# Side-chain replacements in a nanobody against a DUF2188 protein

The target is a DUF2188 domain-containing protein from Fibrella aestuarina.

Target sequence: MRQKVYTVELFSSMQKWGIQLTDSDKRFPFFEFHPTQSEAVRLAREAAAVDQQKGIVARVVVKDEQGGPEQTYTYSLGT

Starting nanobody, numbered sequentially like the target: EVQLQASGGGLVQPGGSLRLSCAASGISISTYAMSWYRQAPGKQREVVATIQAYDITQYQDSVEGRFTISRDMAKNTVYLQMNSLKPEDTAVYFCNAERLLRGPLDYWGQGTQVTVSS

The predicted pose of the binder on its target:
């Protein structure tokens, strides 16, 4: 089952909020960087929703400024 | 119109070196994950190396330490320096541009042949 995980966390050395995409079908993670957590979360959730429409299980894992857990959004396929 | 123009392939002996180039037009490589893929006859296309924002680089295990991906933002060009070439590196090499969301999600260039043979 193909799965995608979008992890949103602060890369403090860059002062940017990164989206790291891990995809079970891909060897390498993807990275995109955004100026705010809210923008990164919005884009990650948009991408995860599109994945769900394509039959791909996705999650968005959001971390706070200290790298601790803040929120997880799940985009599962129904059973 | 987006174009990715790959070049620099050829025939080399084992232990030799080649440098591949991927000149991009119609996009800025700074906003894409730029990758080199390769495909040998009868095999699936596989990712070899990727360069992303802030020069984050990733390599397939079989090429790490021998290949180096880099980019020149002024020339809008990505490179693959291939050292210590082995017969198993023989393949057609393709340049790819991909990003997470917004507009077309990926683009492919035409391949350039690399042949490593005695």
């Amino acid at each position: 089952m193909r799965q995608k995980v979008y992890t949103v966390e602060l890369f403090s050395s860059m002062q940017k909020w990164g989206i790291q995409l891990t995809d079970s079908d891909k060897r390498f993670p993807f990275f995109e960087f955004h100026p705010t957590q809210s923008e990164a979360v919005r884009l990650a959730r948009e991408a995860a929703a599109v994945d769900q429409q394509k039959g791909i299980v996705a999650r968005v894992v959001v971390k706070d400024e200290q790298g601790g857990p803040e929120q997880t959004y799940t985009y599962s396929l129904g059973t | 119109e987006v174009q990715l123009q790959a070049s620099g392939g050829g025939l080399v002996q084992p232990g030799g070196s080649l440098r591949l180039s991927c000149a991009a037009s119609g996009i800025s490589i700074s906003t894409y994950a730029m990758s080199w893929y390769r495909q040998a006859p009868g095999k699936q296309r596989e990712v070899v190396a990727t360069i992303q924002a802030y020069d984050i680089t990733q390599y397939q295990d079989s090429v790490e330490g021998r290949f180096t991906i880099s980019r020149d933002m002024a020339k809008n060009t990505v490179y693959l320096q291939m050292n210590s070439l082995k017969p198993e590196d023989t393949a057609v090499y393709f340049c790819n541009a991909e990003r997470l969301l917004r507009g077309p999600l990926d683009y492919w260039g035409q391949g350039t042949q690399v042949t490593v043979s005695s």

Every structure and outcome here is a prediction, and none rests on a binding measurement.

Mutant 1. Thr50Asn + Tyr54Ile + Glu98Leu alters the starting nanobody, which is the current lead. In CDR2, Thr50 grazes target Phe28 and Tyr54 rests on target Met14 and Phe33; in CDR3, Glu98 forms a salt bridge with target Lys26 and touches Phe30. The mutant ranks far lower, and no reliable pose emerges. Losing the salt bridge or the aromatic ring could be responsible, but the effects cannot be separated.

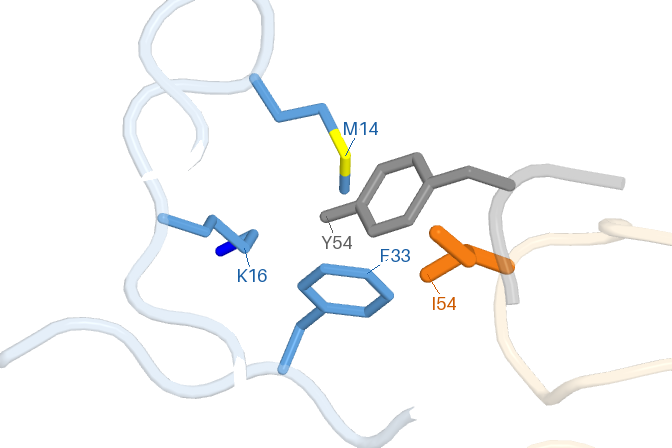
Tyr54Ile near target Met14, Lys16 and Phe33, with the old side chain gray, the new one orange and target residues blue. Only one of the repeated predictions is pictured each time, with dashes for its possible hydrogen bonds; the text goes by what most predictions agree on, which may be fewer bonds.

Mutant 2. In Gln52Arg + Ala53Val + Arg102His, the original Gln52 hydrogen-bonds to the backbone of target Pro29 and Phe31 and lies against Phe30. Ala53 contacts target Phe33, while Arg102 in CDR3 skims target Glu32, His34 and Leu43. This combination also ranks far lower, without a dependable pose. Arginine is longer than glutamine and its side chain only donates hydrogen bonds, so it may fit that backbone poorly.

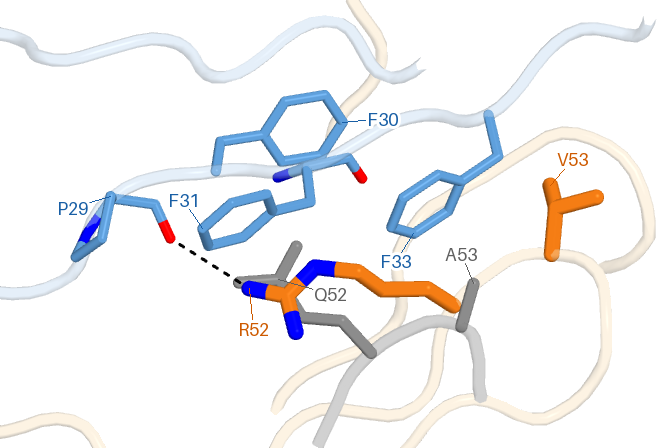
Gln52Arg + Ala53Val beside target Pro29, Phe30, Phe31 and Phe33.

Mutant 3. Thr50Leu + Tyr59Phe + Leu100Ile changes two CDR2 residues that brush target Phe28, along with Leu100 in CDR3, which packs against target Tyr6, Ile19, Leu21 and Glu32 and hydrogen-bonds to Glu32 through its backbone. The mutant ranks about level with the current lead, which stays. Leu50 now packs on target Phe28, Phe59 still only brushes it, and Ile100 meets target Leu21, Phe30 and Glu32. Binder Leu101 gains target Ile19, but the hydrogen bonds from binder positions 58 and 100 disappear. Gains and losses plausibly cancel.

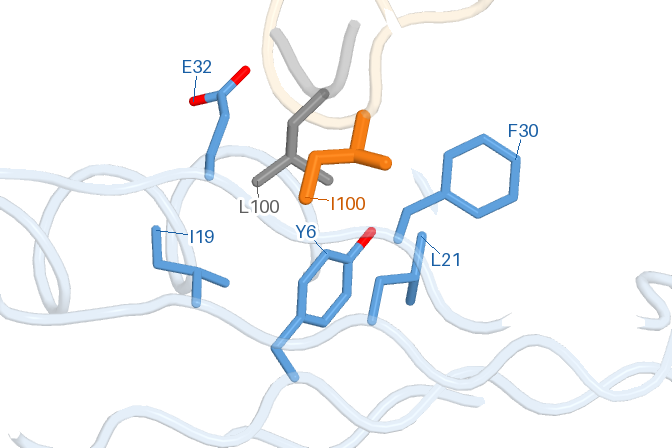
Leu100Ile among target Tyr6, Ile19, Leu21, Phe30 and Glu32.

Mutant 4. Gln52Ile + Tyr54Met + Gln58Val stays within CDR2. Gln52 bonds to the target backbone, Tyr54 covers target Met14 and Phe33, and Gln58 lies on target Phe28 and Pro29, hydrogen-bonding to the latter's backbone. The result ranks far lower, and its placement is uncertain. Neither isoleucine nor valine can make side-chain hydrogen bonds, which may leave the target's backbone without partners.

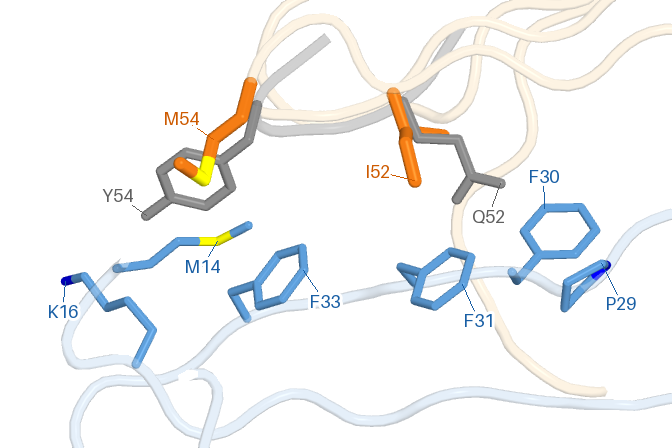
Gln52Ile + Tyr54Met, laid onto the earlier design's pose, with target Met14, Lys16 and Pro29, Phe30, Phe31 and Phe33.

Mutant 5. Ala53Met + Tyr54Trp + Gln58Gly enlarges two residues touching target Phe33 and removes the side chain lying over target Phe28 and Pro29. It ranks far lower than the current lead. With no trustworthy pose, crowding near Phe33 and lost contact at Pro29 are only possible explanations.

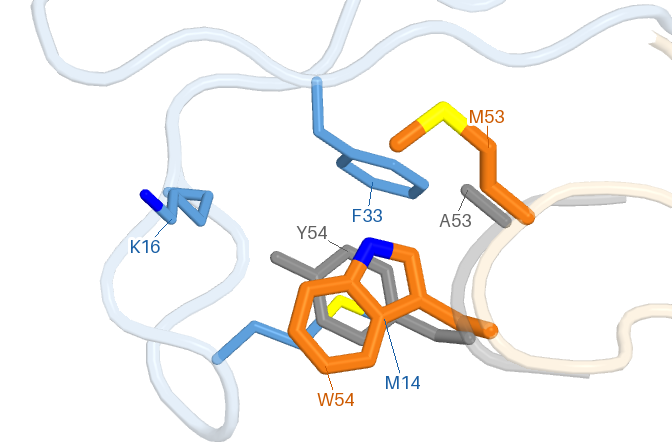
Ala53Met + Tyr54Trp near target Met14, Lys16 and Phe33.

Mutant 6. Gln52Thr + Leu100His + Arg102Gln replaces the glutamine bonded to the target backbone, the leucine against target Tyr6, Ile19 and Leu21, and the arginine near target Glu32. The ranking is far lower, and the model finds no convincing pose. Threonine may be too short to reach the backbone, and histidine too polar for the leucine's greasy surroundings.

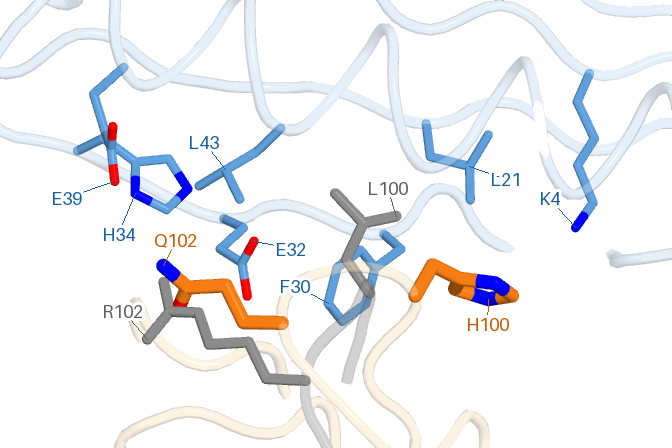
Leu100His + Arg102Gln with target Lys4, Leu21, Phe30, Glu32, His34, Glu39 and Leu43.

Mutant 7. Gln58Phe acts alone on the residue that contacts target Phe28 and Pro29 and bonds to the Pro29 backbone. It ranks higher and becomes the current lead. Phe58 gives up the hydrogen bond, keeps both packing partners and adds target Phe31. Aromatic rings pack well against proline and one another, so covering this nonpolar patch appears to be worth more than the polar bond.

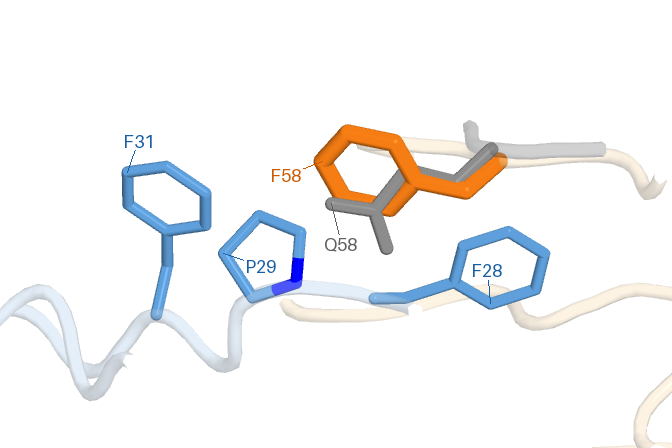
Gln58Phe against target Phe28, Pro29 and Phe31.

Mutant 8. Tyr54Asn + Phe58Tyr + Pro104Gly changes the ring on target Met14 and Phe33, the ring on target Phe28, Pro29 and Phe31, and a CDR3 proline that grazes target Lys54. This mutant ranks far lower. Asn54 and Tyr58 keep their partners, while Gly104 has no stable contact. Binder Gln52 gains packing on target Phe31, but binder Ala53 and Ile56 both lose target Phe33. A loosened CDR2 may explain the drop, although glycine could also make CDR3 too flexible.

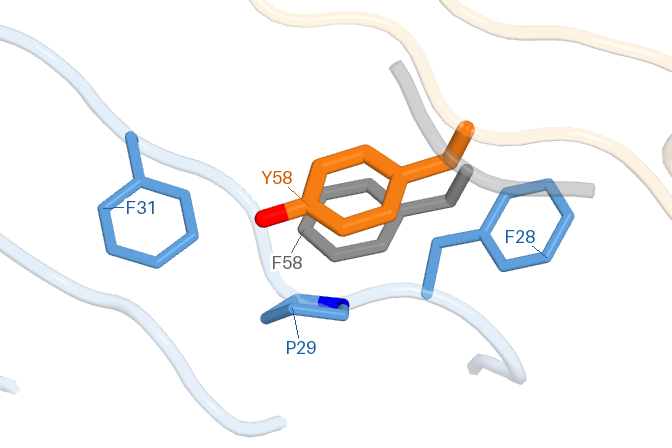
Phe58Tyr beside target Phe28, Pro29 and Phe31.

Mutant 9. Leu101Arg concerns a CDR3 leucine that sits against Leu43 and Ala47 on the target's helix. The mutant ranks lower. Arg101 loses that packing and makes only glancing contact with target Glu32. The site seems to prefer a nonpolar side chain, and the nearby acid offers no salt bridge in compensation.

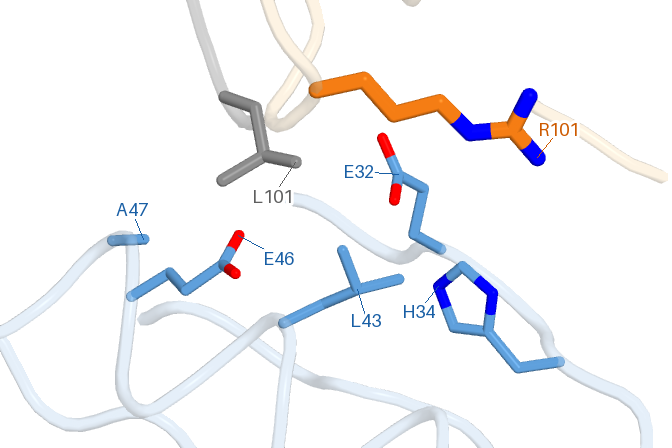
Leu101Arg with target Glu32, His34, Leu43, Glu46 and Ala47.

Mutant 10. Tyr59Trp enlarges a residue in faint contact with target Phe28. The ranking is essentially unchanged, so the current lead stands. Trp59 is just as peripheral, as phenylalanine was in mutant 3, suggesting that the choice of ring here matters little.

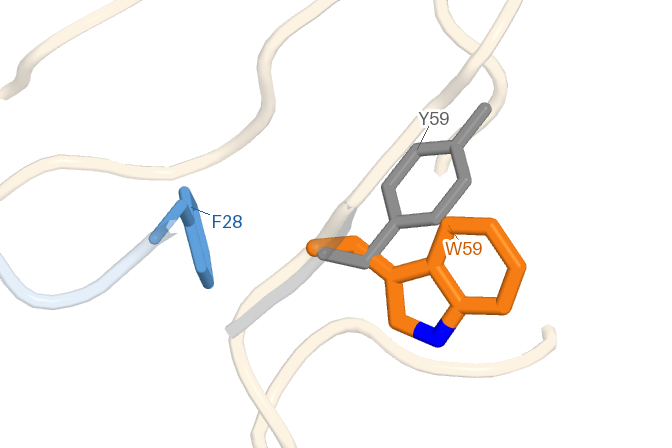
Tyr59Trp next to target Phe28.

Mutant 11. Ala33Leu + Tyr54Lys + Leu100Arg spans all three CDRs. Ala33 in CDR1 touches target Phe30, Tyr54 rests on target Met14 and Phe33, and Leu100 now contacts target Tyr6, Ile19, Leu21, Phe30 and Glu32. The mutant ranks far lower and cannot be placed with confidence. Each replacement is a plausible cause: added bulk against Phe30, a positive charge near target Lys16, or a charge in a hydrophobic patch.

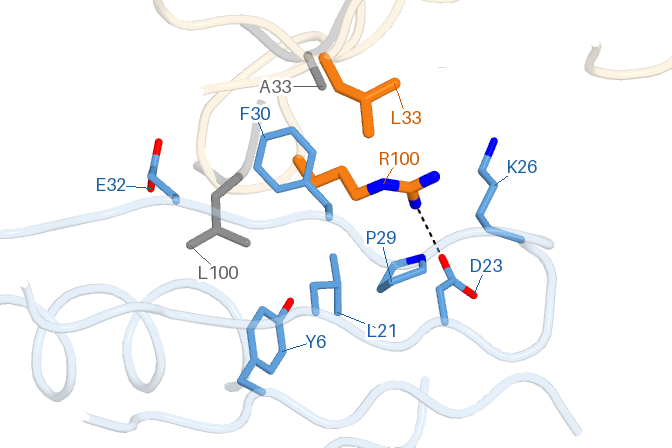
Ala33Leu + Leu100Arg with target Tyr6, Leu21, Asp23, Lys26, Pro29, Phe30 and Glu32.

Mutant 12. Leu100Pro changes only the leucine lying across target Tyr6, Ile19, Leu21, Phe30 and Glu32. Ranking higher, it takes over as the current lead and retains Phe58. Pro100 itself contacts just target Leu21 and Phe30, but its neighbor Leu101 now reaches both as well. Proline restricts the backbone, and it may hold CDR3 in a shape that presses Leu101 onto the target's strands.

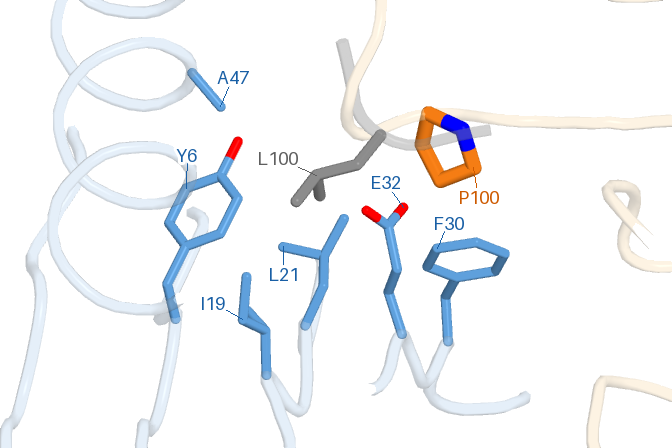
Leu100Pro with target Tyr6, Ile19, Leu21, Phe30, Glu32 and Ala47.

Mutant 13. Glu98Lys reverses the charge of the residue paired with target Lys26. It ranks lower than the current lead. Lys98 lies against target Phe30 with no salt bridge, while binder Pro100 loses target Leu21 and binder Leu101 loses Phe30. The charge pair probably both attracts the target and positions the rest of CDR3.

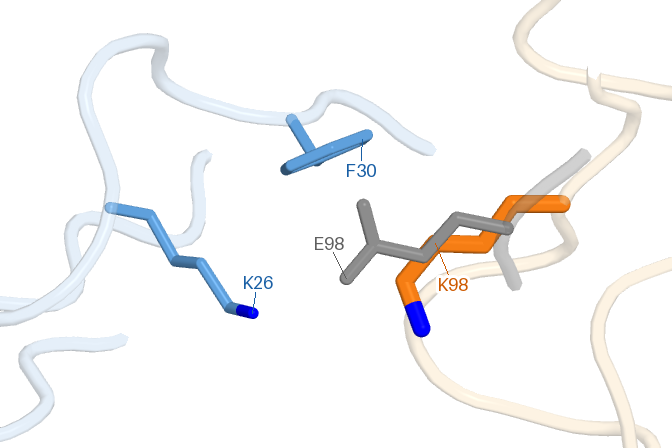
Glu98Lys near target Lys26 and Phe30.

Mutant 14. Pro100Phe puts an aromatic ring where proline meets target Leu21 and Phe30. The two designs rank about equally, and proline is kept. Phe100 spreads over target Tyr6, Ile19, Leu21, Phe30, Phe31 and Glu32. Binder Leu101, however, leaves Tyr6, Leu21 and Phe30 and picks up target Leu43. The ring seems to take over its neighbor's surface, with little net benefit.

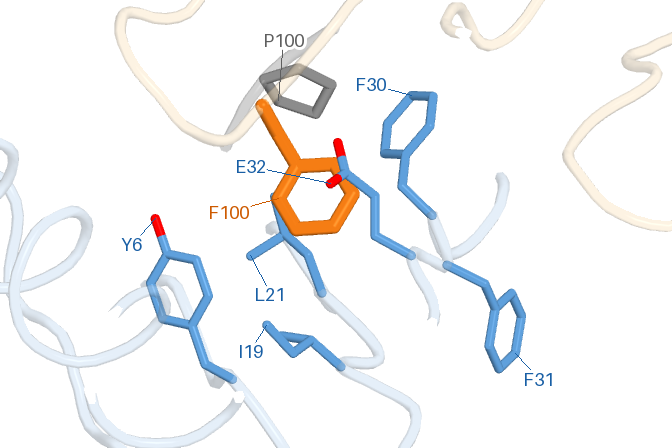
Pro100Phe among target Tyr6, Ile19, Leu21, Phe30, Phe31 and Glu32.

Mutant 15. Pro100Ile gives the same proline, on target Leu21 and Phe30, a branched aliphatic substitute. This one ranks lower. Ile100 keeps both contacts, but binder Leu101 loses them. Isoleucine apparently provides neither proline's support for Leu101 nor phenylalanine's compensating reach.

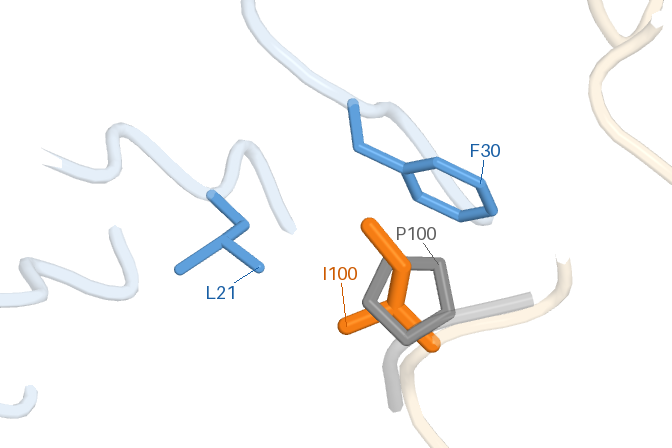
Pro100Ile against target Leu21 and Phe30.

Mutant 16. Leu101Met replaces a leucine that, in the current lead, contacts target Tyr6, Ile19, Leu21, Phe30 and Glu32. The ranking holds roughly steady, and leucine remains. Met101 keeps all these partners except Phe30. Set beside the arginine of mutant 9, this suggests that nonpolar character matters more here than exact shape.

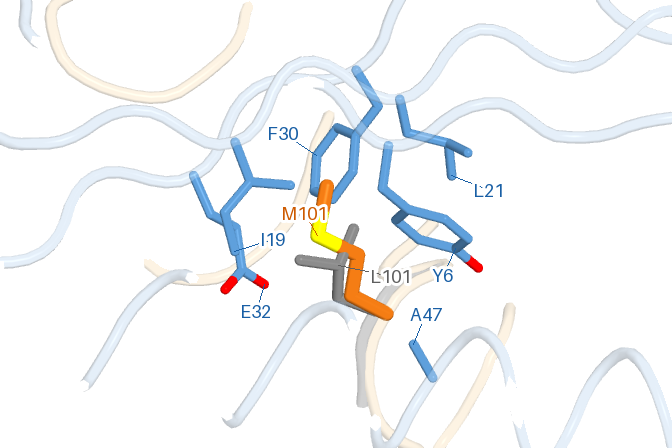
Leu101Met with target Tyr6, Ile19, Leu21, Phe30, Glu32 and Ala47.

Mutant 17. Arg102Glu reverses a charge that now forms a salt bridge with target Glu32. The mutant ranks about the same and is not carried forward. Glu102 sits close to that like charge, and binder Pro100 loses target Leu21. The contacts do not explain this tolerance, though water might screen the two acids.

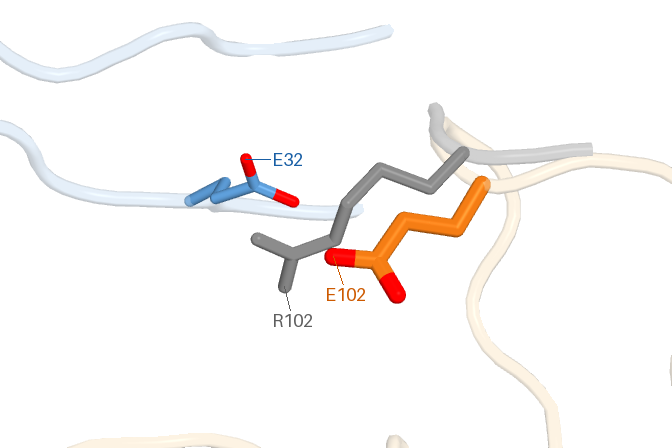
Arg102Glu beside target Glu32.

Mutant 18. Tyr54Glu + Phe58Met + Asp106Asn alters the tyrosine on target Met14 and Phe33, the phenylalanine on target Phe28, Pro29 and Phe31, and a CDR3 aspartate with no lasting target contact. It ranks higher, and all three replacements enter the current lead. Glu54 preserves the packing and adds a salt bridge to target Lys16. Met58 covers the same patch as before, Asn106 stays clear, and binder Leu101 trades target Leu21 for Ala47. The salt bridge is an attractive explanation, but no mutant isolates it.

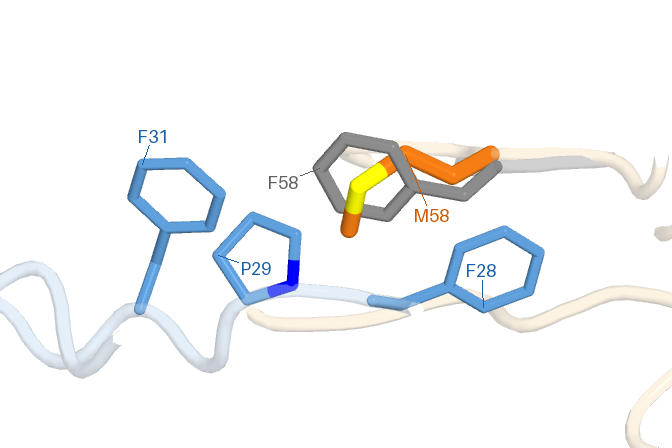
Phe58Met against target Phe28, Pro29 and Phe31.

Mutant 19. Ala33Thr slightly enlarges the CDR1 residue touching target Phe30. The mutant ranks far lower, leaving the current lead in place. Thr33 still contacts Phe30, while binder Leu101 loses target Ala47 and gains Glu32. These modest shifts hardly account for so large a drop; the space may simply be too tight for a branched, polar side chain.

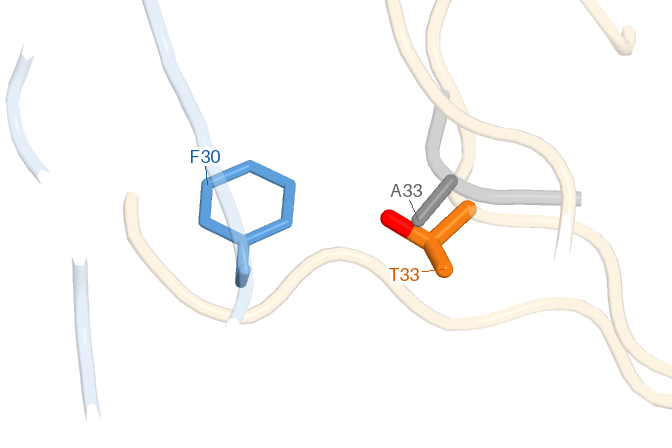
Ala33Thr next to target Phe30.

The best design is mutant 18, which carries Tyr54Glu + Gln58Met + Leu100Pro + Asp106Asn relative to the start. It ranks far higher than the starting nanobody, and its interface is predicted with confidence.

Final sequence: EVQLQASGGGLVQPGGSLRLSCAASGISISTYAMSWYRQAPGKQREVVATIQAEDITMYQDSVEGRFTISRDMAKNTVYLQMNSLKPEDTAVYFCNAERPLRGPLNYWGQGTQVTVSS

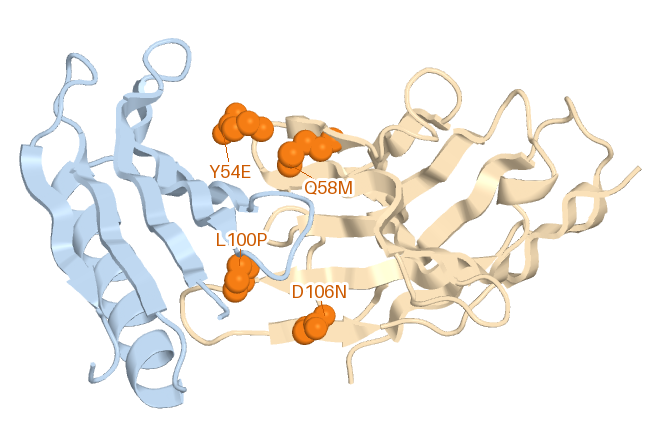
The final complex, with the target pale blue, the binder pale orange and side chains that differ from the start as orange spheres.

The predictions favor a binder that covers the target's largely aromatic stretch from Phe28 to Phe33. Binder Val47 in the framework and Thr50 meet target Phe28, Ala53 and Ile56 meet Phe33, and position 58 does well with phenylalanine or methionine over Phe28, Pro29 and Phe31. Alanine is favored at position 33, against target Phe30. Gln52 supplies hydrogen bonds to the target backbone and seems worth keeping, although it is only ever replaced in combinations.

In CDR3, the predictions favor proline or phenylalanine at position 100 and leucine or methionine at 101, covering the target patch around Tyr6, Ile19, Leu21 and Phe30. Glu98 should face target Lys26, and Glu54 opposite target Lys16 is promising, if less well established. Positions 59 and 102 tolerate the single replacements tried. The changes to avoid are a larger side chain at 33, a positive charge at 98 or 101, and isoleucine in place of Pro100.